# Fitting a minibinder to an HSDR_N surface

A surface that mixes exposed rings with charged side chains poses a chemical problem: a binder must cover the nonpolar groups while leaving nearby charges either solvated or suitably paired. Such a site lies on the target here, the type I restriction enzyme R protein N terminus (HSDR_N) from Parafilimonas. All structures and binding effects described are computed, not measured.

Target sequence: MTWKEQLLKAREKYMLAKYAGCRDFGVPFPKPYSDKTKNELIRCVYDFLKFNGHQVNKINPQGQCRLEKIQLANEGTANIHAVISGKSVYIEVECKATCDRLRPEQLKEKLRIETSGGLYIIVTNMEGFINSYEQSFPISTLQTK

Starting binder, 85 residues: SRMLRRIIREVMEEFGVEDEELEREFLKLAKEIRKIFEDMPLEEIEFNIDEGNYEEIEEEYEEEMKEFMREFLRKKAKKYVKRNQ

In silico complex, binder last:
């Protein structure tokens, strides 16, 4: 099953639970999902986590201008925060990463978060994210509800 | 609500249907469809705060809603006519 199929299946389950009428008129299609750009991949990850019932928030610099967003990226600040099976998870989206090695600022942020009991992960594509998610939170951890 | 009734009447006239019970059922379903499409733009606006094009996003979703609604209601009307022939 492709990552798009998994995401759409999770969405269908979520929509049917939220809107009873969808059993009759069907679930409206979302705008197409893609993991080819940073913003598109952030949307995919956010929606996947939401459709699976997790508390998830986009870490947008509230009221911040473009320069402030660049500074946060240079500091390794994550793009998404979620609570999954009681664990605080920070997700840094690097859609076009060419190296598995963390940048110094990302390593610093990872250490800061993980010494406090959280999890900091780098996501470069949606298939990789789903594999990491399933490995870190297998079905036995009751990650739904 | 005027837009939903207009869509419903246009579909019912297209199939030559006059049935108050069916019209009430269509309105109930149309309101549920509208609720979903009203929620969907709010989610997209949340991801596109920096772009400032909320009005354009809402217009796109309204047109998508109308198309989805017409398609569904036509399907229902066709089944109704077939069942009552």
């Amino acid at each position: 099953m492709t990552w798009k199929e998994q995401l759409l299946k999770a969405r269908e389950k979520y929509m049917l639970a939220k809107y009873a009428g969808c059993r009759d008129f069907g679930v409206p299609f979302p705008k197409p999902y893609s993991d080819k750009t940073k913003n598109e991949l952030i949307r995919c990850v956010y929606d996947f986590l939401k459709f699976n019932g997790h508390q998830v928030n986009k870490i947008n610099p509230q009221g911040q201008c473009r320069l402030e967003k660049i500074q946060l990226a240079n500091e390794g600040t994550a793009n998404i925060h979620a609570v999954i099976s009681g664990k605080s998870v920070y997700i840094e989206v690097e859609c076009k990463a060419t190296c598995d090695r963390l940048r110094p600022e990302q390593l610093k942020e990872k250490l800061r978060i993980e010494t406090s009991g959280g999890l900091y992960i780098i996501v470069t594509n949606m298939e990789g994210f789903i594999n990491s998610y399933e490995q870190s939170f297998p079905i036995s951890t009751l990650q739904t509800k | 609500s005027r837009m939903l009734r207009r869509i419903i009447r246009e579909v019912m006239e297209e199939f030559g249907v006059e049935d108050e019970e069916l019209e009430r059922e269509f309105l109930k379903l149309a309101k549920e469809i509208r609720k979903i499409f009203e929620d969907m733009p709010l989610e997209e606006i949340e991801f596109n705060i920096d772009e400032g094009n909320y009005e354009e996003i809402e217009e796109e979703y309204e047109e998508e809603m109308k198309e989805f609604m017409r398609e569904f209601l036509r399907k229902k009307a066709k089944k109704y006519v077939k069942r009552n022939q």

The binder initially meets the target mainly through helices 2 and 3, which cover target Tyr19, Phe25 and Pro28 and place acidic side chains near target Lys31. Each variant is compared with its parent, the best design so far. Substitutions always belong to the binder.

## Leu29→Ser, Glu44→Asp and Glu46→Tyr

Problem: If the binder carried Leu29→Ser, Glu44→Asp and Glu46→Tyr, would its predicted binding get stronger?

Solution: No, it would weaken greatly. In the parent's helix 2, Glu44 forms a salt bridge with target Lys31, while Leu29 and Glu46 only graze the target. The shorter aspartate may reach Lys31 poorly, but the variant cannot be placed reliably, so the cause remains open.

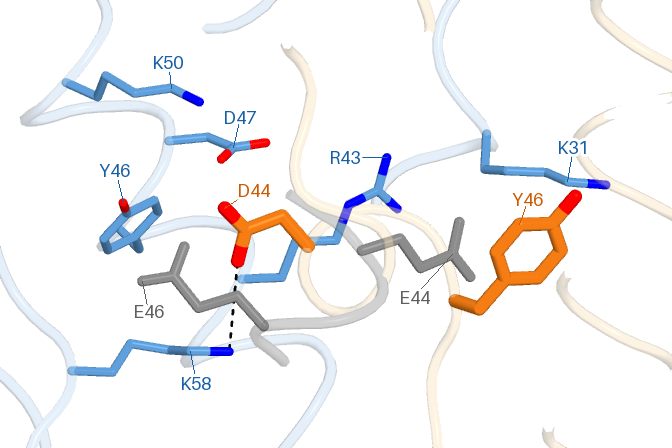
Glu44→Asp and Glu46→Tyr are shown near target Lys31, Arg43 and Tyr46, with old side chains gray, new ones orange and target residues blue. Each close-up shows one of several predicted models, with close polar atoms joined by dashes; the description keeps to bonds found in a majority of the models.

## Glu32→Gln, Lys35→Leu and Tyr61→Arg

Problem: How does the variant with Glu32→Gln, Lys35→Leu and Tyr61→Arg fare compared with the parent?

Solution: It fares far worse in the prediction. On helix 2, Gln32 still rests against target Phe25, and Leu35 loses a marginal contact with target Tyr19. On helix 3, Arg61 puts a positive charge beside target Lys31, where tyrosine had packed. Repulsion is a plausible contributor.

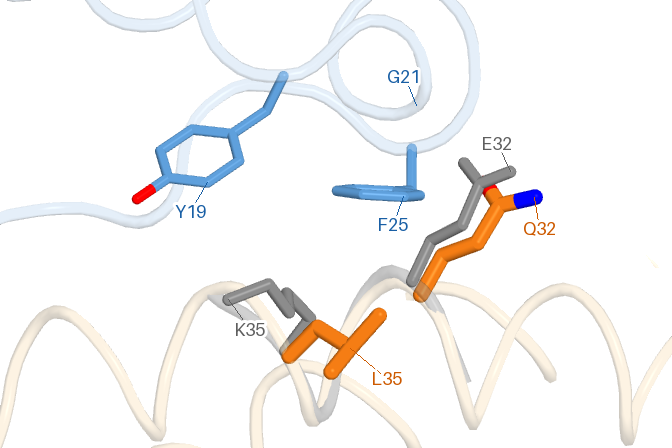
Glu32→Gln and Lys35→Leu are shown with target Tyr19, Gly21 and Phe25.

## Phe47→Tyr and Phe68→Ser

Problem: Do Phe47→Tyr and Phe68→Ser render the binder less effective?

Solution: Yes, it is predicted to be far less effective, with no dependable bound arrangement. The parent's Phe47, on helix 2, lies against target Ile42, Arg43, Tyr46 and Lys58. Its Phe68, on helix 3, covers target Phe25 and Pro28. Adding a hydroxyl to the first ring or removing the second could disrupt this packing.

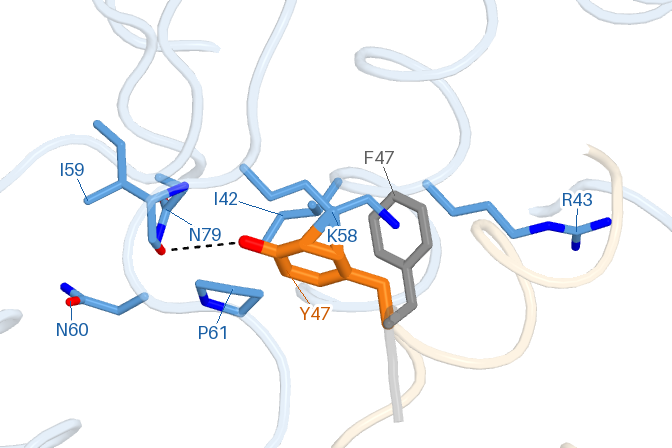
Phe47→Tyr is shown with target Ile42, Arg43 and Lys58.

## Lys35→Val and Phe68→Ile

Problem: Could Lys35→Val and Phe68→Ile give the binder a tighter hold?

Solution: No, the modelled hold is much looser, and the binder's placement is uncertain. The parent's Lys35 only brushes target Tyr19, whereas its Phe68 sits against target Phe25 and Pro28. Isoleucine is also hydrophobic, so the ring's reach and flat shape may matter at position 68.

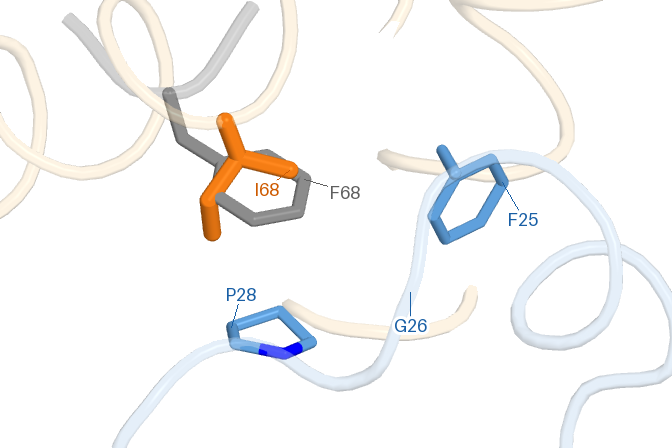
Phe68→Ile is overlaid on the parent's pose beside target Phe25, Gly26 and Pro28.

## Glu32→Gln and Glu44→Ser

Problem: Does the variant with Glu32→Gln and Glu44→Ser bind more tightly than the parent?

Solution: No, computed binding is far weaker, and no trustworthy complex emerges. Helix 2 loses negative charge both beside target Phe25 and opposite target Lys31. Serine cannot reproduce the salt bridge made by binder Glu44, which may explain part of the loss.

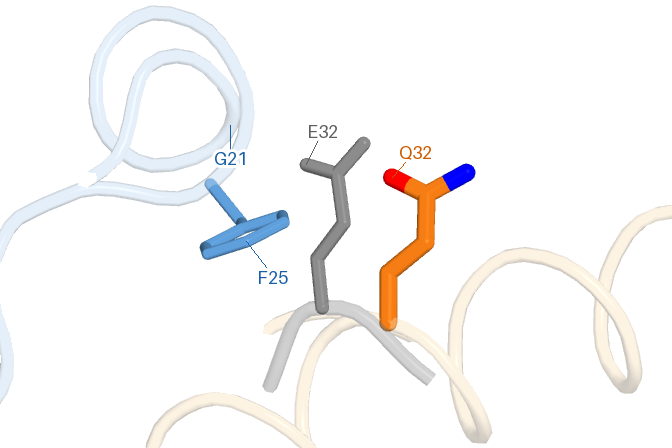
Glu32→Gln is shown with target Gly21 and Phe25.

## Ile36→Val and Lys76→Arg

Problem: If the binder carried Ile36→Val and Lys76→Arg, would its binding get stronger?

Solution: Yes, it is predicted to get stronger, and this variant becomes the parent. The smaller Val36 on helix 2 still meets target Tyr19, Phe25 and Pro28, while Arg76 on helix 3 preserves the salt bridge to target Asp24. Binder Asp39 gains packing against target Tyr19. The helix may seat more comfortably, though neither substitution is tested alone.

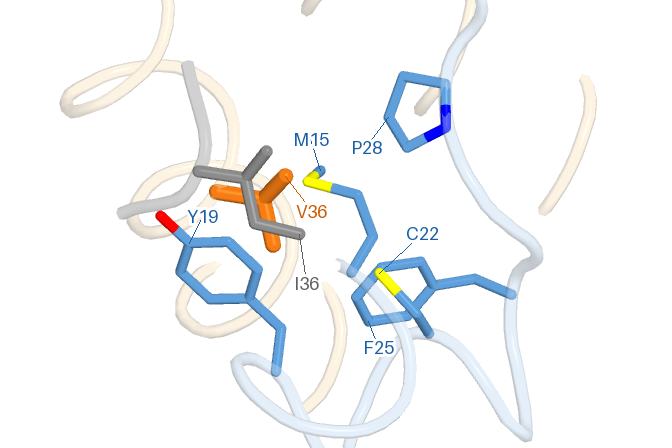
Ile36→Val is shown with target Tyr19, Phe25 and Pro28.

## Met40→Tyr, Phe47→Tyr and Phe72→Ile

Problem: How does the variant with Met40→Tyr, Phe47→Tyr and Phe72→Ile compare with the parent?

Solution: It is predicted to fare worse. On helix 2, Tyr40 trades contact with target Pro28 for a hydrogen bond to target Arg11 and packing against Met15, while binder Tyr47 keeps its neighbors. On helix 3, Ile72 retains target Phe25 but loses Asp24. The new contacts apparently fail to repay the lost packing or the cost of accommodating hydroxyls.

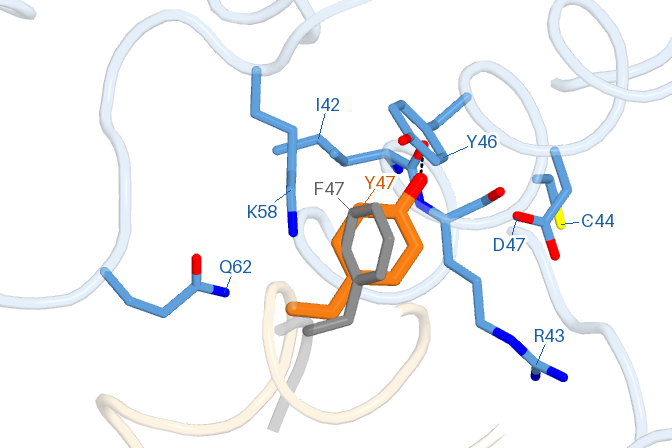
Phe47→Tyr is shown with target Ile42, Arg43, Tyr46 and Lys58.

## Lys35→Val, Ile49→Pro and Asp50→Glu

Problem: Do Lys35→Val, Ile49→Pro and Asp50→Glu render the binder less effective?

Solution: No, it is predicted to be more effective, and all three are carried forward. The binder shifts, and Val35 now lies against target Tyr19. In the binder's loop, Pro49 gives up isoleucine's contact with target Gln62, and position 50 still has no lasting partner. The added packing or a stiffer loop could help. Val35's presence here also suggests that Phe68→Ile drove the earlier loss.

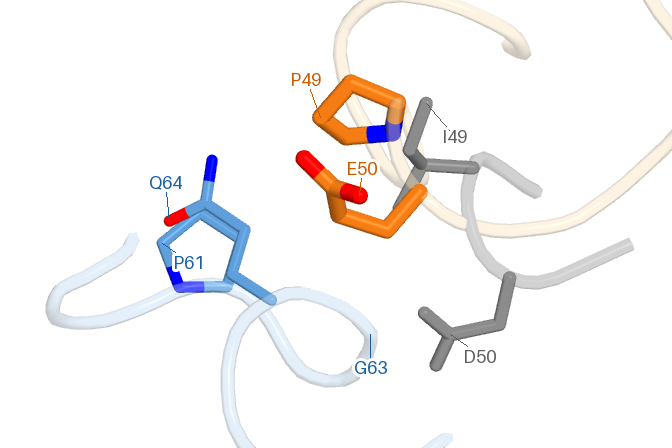
Ile49→Pro and Asp50→Glu are shown near target Pro61, Gly63 and Gln64, with the earlier binder overlaid on the variant's pose.

## Glu58→Arg, Lys75→Arg and Lys82→Arg

Problem: Could Glu58→Arg, Lys75→Arg and Lys82→Arg tighten the binder's hold?

Solution: No, the predicted hold is far looser, with no well-defined docking position. None of these helix 3 residues touches the target consistently in the parent, so contacts do not explain the result. The charge reversal at 58 might act indirectly.

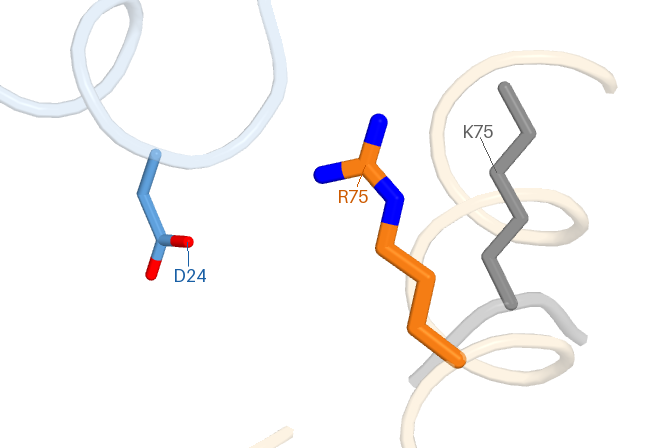
Lys75→Arg is overlaid on the parent's pose near target Asp24.

## Glu32→Asp, Pro41→Ala and Glu64→Ala

Problem: Does the variant with Glu32→Asp, Pro41→Ala and Glu64→Ala bind more tightly than the parent?

Solution: Yes, modelled binding is tighter, making this the new parent. Binder Asp32 stays against target Phe25, and binder Leu29 gains contact with target Asp24. Positions 41 and 64 do not engage the target before or after. Alanine favors helices and may steady helices 2 and 3, but the contributions cannot be separated.

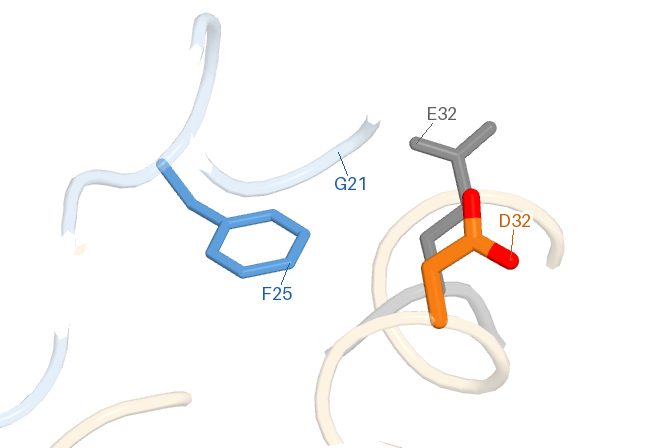
Glu32→Asp is shown with target Gly21 and Phe25.

## Ile33→Val, Glu44→Ser and Glu60→Lys

Problem: If the binder carried Ile33→Val, Glu44→Ser and Glu60→Lys, would its binding get stronger?

Solution: No, it is expected to weaken sharply, and the complex is no longer reliably defined. The parent's Glu44 and Glu60 pair with target Lys31 from helices 2 and 3. Removing one charge and reversing the other probably makes that region inhospitable to lysine. Binder Val33 also offers less bulk to target Phe25.

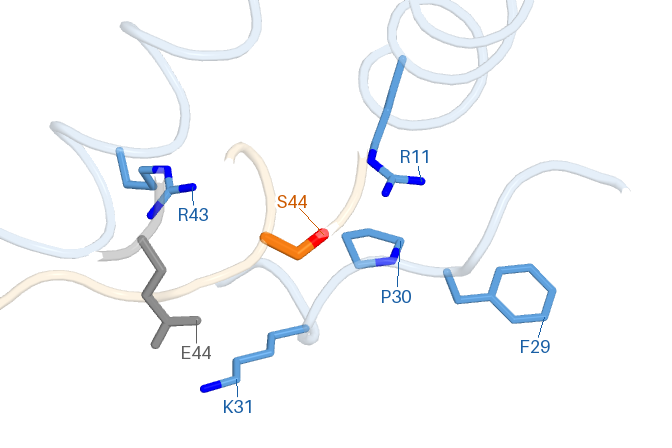
Glu44→Ser is overlaid on the parent's pose near target Phe29, Lys31 and Arg43.

## Phe15→Tyr and Ile33→Met

Problem: How does the variant with Phe15→Tyr and Ile33→Met fare beside the parent?

Solution: It fares about equally in the prediction, so the parent stays. Position 15 on helix 1 has no persistent target contact with either ring. Binder Met33 meets target Phe25 as isoleucine does, suggesting that a flexible nonpolar chain can serve there.

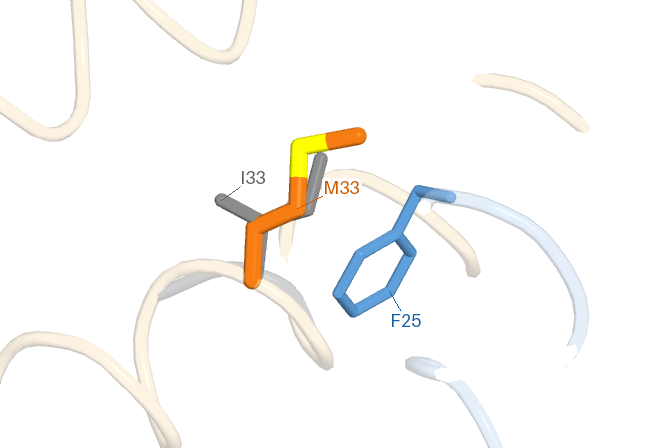
Ile33→Met is shown with target Phe25.

## Val36→Pro and Glu46→Pro

Problem: Do Val36→Pro and Glu46→Pro render the binder less effective?

Solution: Yes, it is predicted to be much less effective. Binder Pro36 keeps target Tyr19 and Phe25 but loses Pro28, while position 46 remains unengaged. The binder shifts, and its Leu29, Asp32 and Glu43 part from target Asp24, Phe25 and Lys18, respectively. Proline lacks the backbone NH needed for helical hydrogen bonding, so distortion of helix 2 is a likely cause.

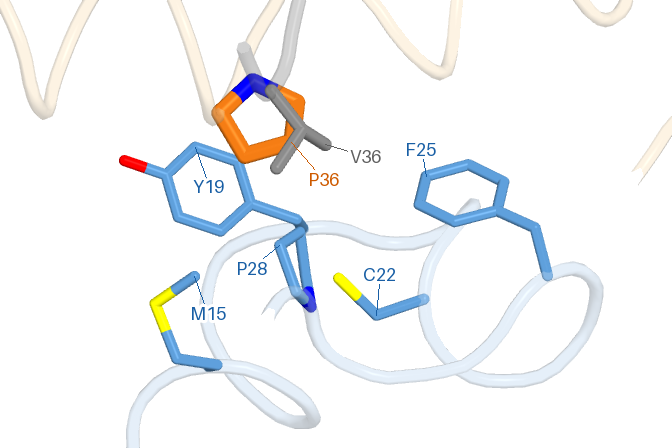
Val36→Pro is shown with target Tyr19, Phe25 and Pro28.

## Glu50→Gly and Tyr61→Phe

Problem: Could Glu50→Gly and Tyr61→Phe give the binder a tighter hold?

Solution: No, the computed hold stays similar, and neither is kept. Loop position 50 remains without a partner. Binder Phe61 still lies along target Lys31, suggesting that the tyrosine hydroxyl is dispensable. Binder Glu44 loses its packing against that lysine but gains a salt bridge to target Arg43.

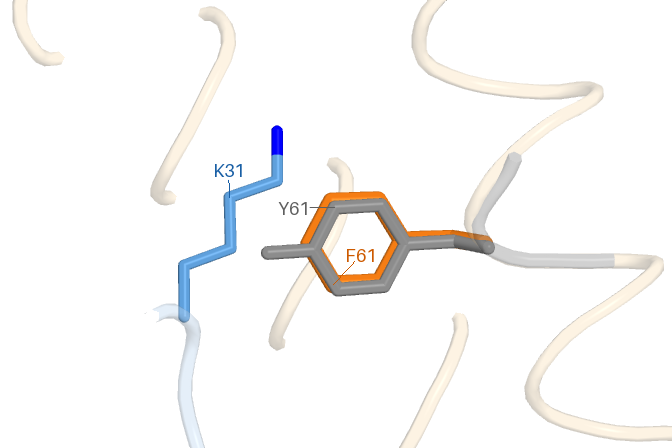
Tyr61→Phe is shown with target Lys31.

## Glu50→Leu and Phe72→Tyr

Problem: Does the variant with Glu50→Leu and Phe72→Tyr bind more tightly than the parent?

Solution: No, predicted binding is essentially unchanged, and the parent is retained. Binder Tyr72 preserves the packing against target Asp24 and Phe25 and adds a hydrogen bond to the Asp24 backbone. Binder Leu29 loses contact with that aspartate, and Leu50 merely skims target Gln64. The new bond may only offset lost packing and desolvation.

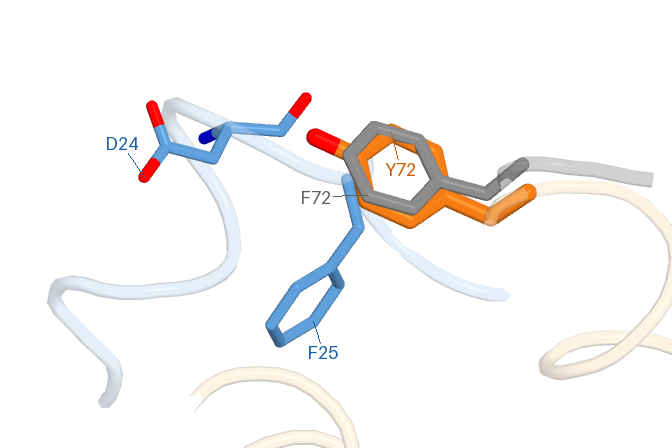
Phe72→Tyr is shown with target Asp24 and Phe25.

## Asp39→Ile and Tyr61→Thr

Problem: If the binder carried Asp39→Ile and Tyr61→Thr, would its binding get stronger?

Solution: No, it is predicted to weaken greatly, leaving the bound geometry uncertain. Isoleucine cannot replace the hydrogen bond between Asp39 on helix 2 and target Tyr19. Threonine at 61 lacks the ring that lies against target Lys31. Either loss could contribute.

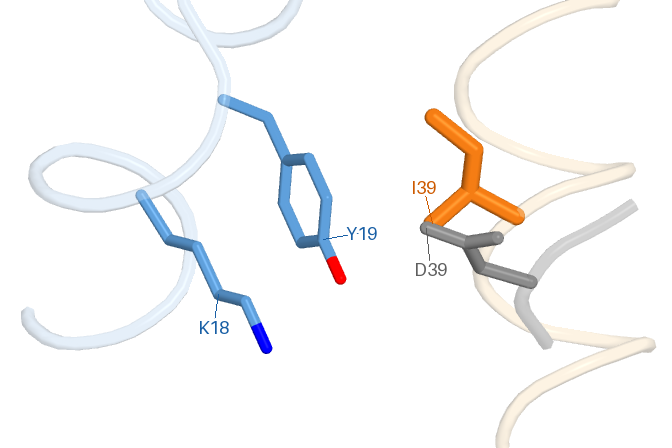
Asp39→Ile is shown with target Lys18 and Tyr19.

## Ile33→Tyr, Phe47→Gln and Arg76→Lys

Problem: How does the variant with Ile33→Tyr, Phe47→Gln and Arg76→Lys compare with the parent?

Solution: It fares worse in the prediction. The binder repositions, with Tyr33 reaching target Gly21 and Pro28 as well as Phe25. Binder Gln47 hydrogen-bonds to target Lys58 and the Asn39 backbone and still touches Arg43, but loses the ring's packing against Ile42, Tyr46 and Lys58. Binder Lys76 does not sustain the bridge to target Asp24. Polar bonds may be a poor exchange for aromatic packing at 47.

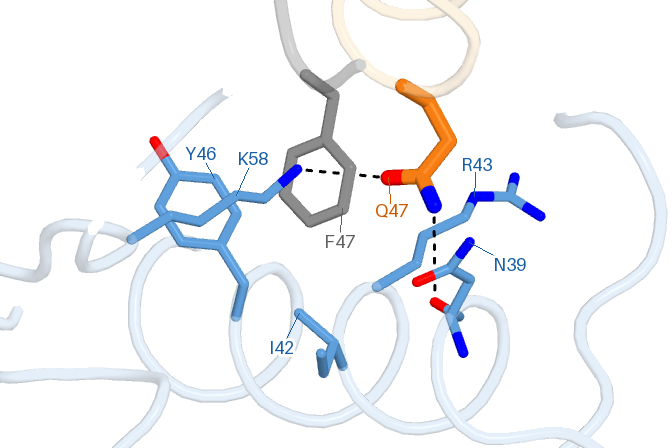
Phe47→Gln is shown with target Asn39, Ile42, Arg43, Tyr46 and Lys58.

## Asp39→Glu and Arg76→Glu

Problem: Do Asp39→Glu and Arg76→Glu render the binder less effective?

Solution: No, it is predicted to be about equally effective, and the parent stays. Binder Glu39 still touches target Tyr19 but loses the hydrogen bond, and Glu76 forfeits the salt bridge to target Asp24. Neither polar interaction appears essential in this setting.

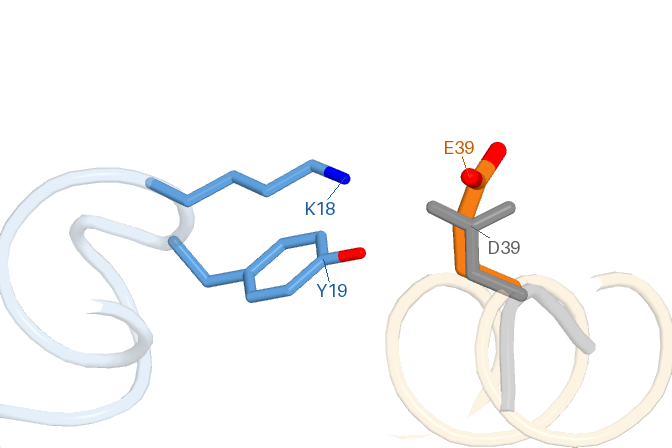
Asp39→Glu is shown with target Lys18 and Tyr19.

## What this target wants from a binder

The best design carries Glu32→Asp, Lys35→Val, Ile36→Val, Pro41→Ala, Ile49→Pro, Asp50→Glu, Glu64→Ala and Lys76→Arg. It is predicted to bind far better than the starting binder, through a confidently modelled interface.

Final sequence: SRMLRRIIREVMEEFGVEDEELEREFLKLAKDIRVVFEDMALEEIEFNPEEGNYEEIEEEYEEAMKEFMREFLRKRAKKYVKRNQ

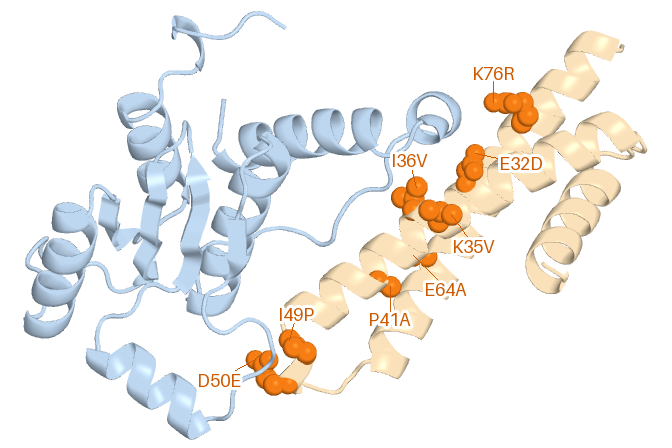
The final complex is shown with the target pale blue, the binder pale orange and side chains that differ from the start as orange spheres.

Because substitutions come in groups, preferences at single positions are inferences. The predictions favor nonpolar cover over target Tyr19, Phe25 and Pro28, supplied by binder Ile33 (or methionine), a compact Val36, Phe37, Met40 and aromatic rings at 68 and 72. They favor keeping binder Phe47 against target Ile42, Arg43, Tyr46 and Lys58. Around target Lys31, they favor binder Glu44 and Glu60 together with tyrosine or phenylalanine at 61. Binder Glu43 adds salt bridges to target Lys18 and Lys50, though it is never varied, while binder positions 50 and 76 accept quite different side chains.

The predictions disfavor variants that bring positive charge toward target Lys31, shorten or remove its acidic partners, replace the binder's interface rings with nonaromatic side chains, or introduce proline into helix 2.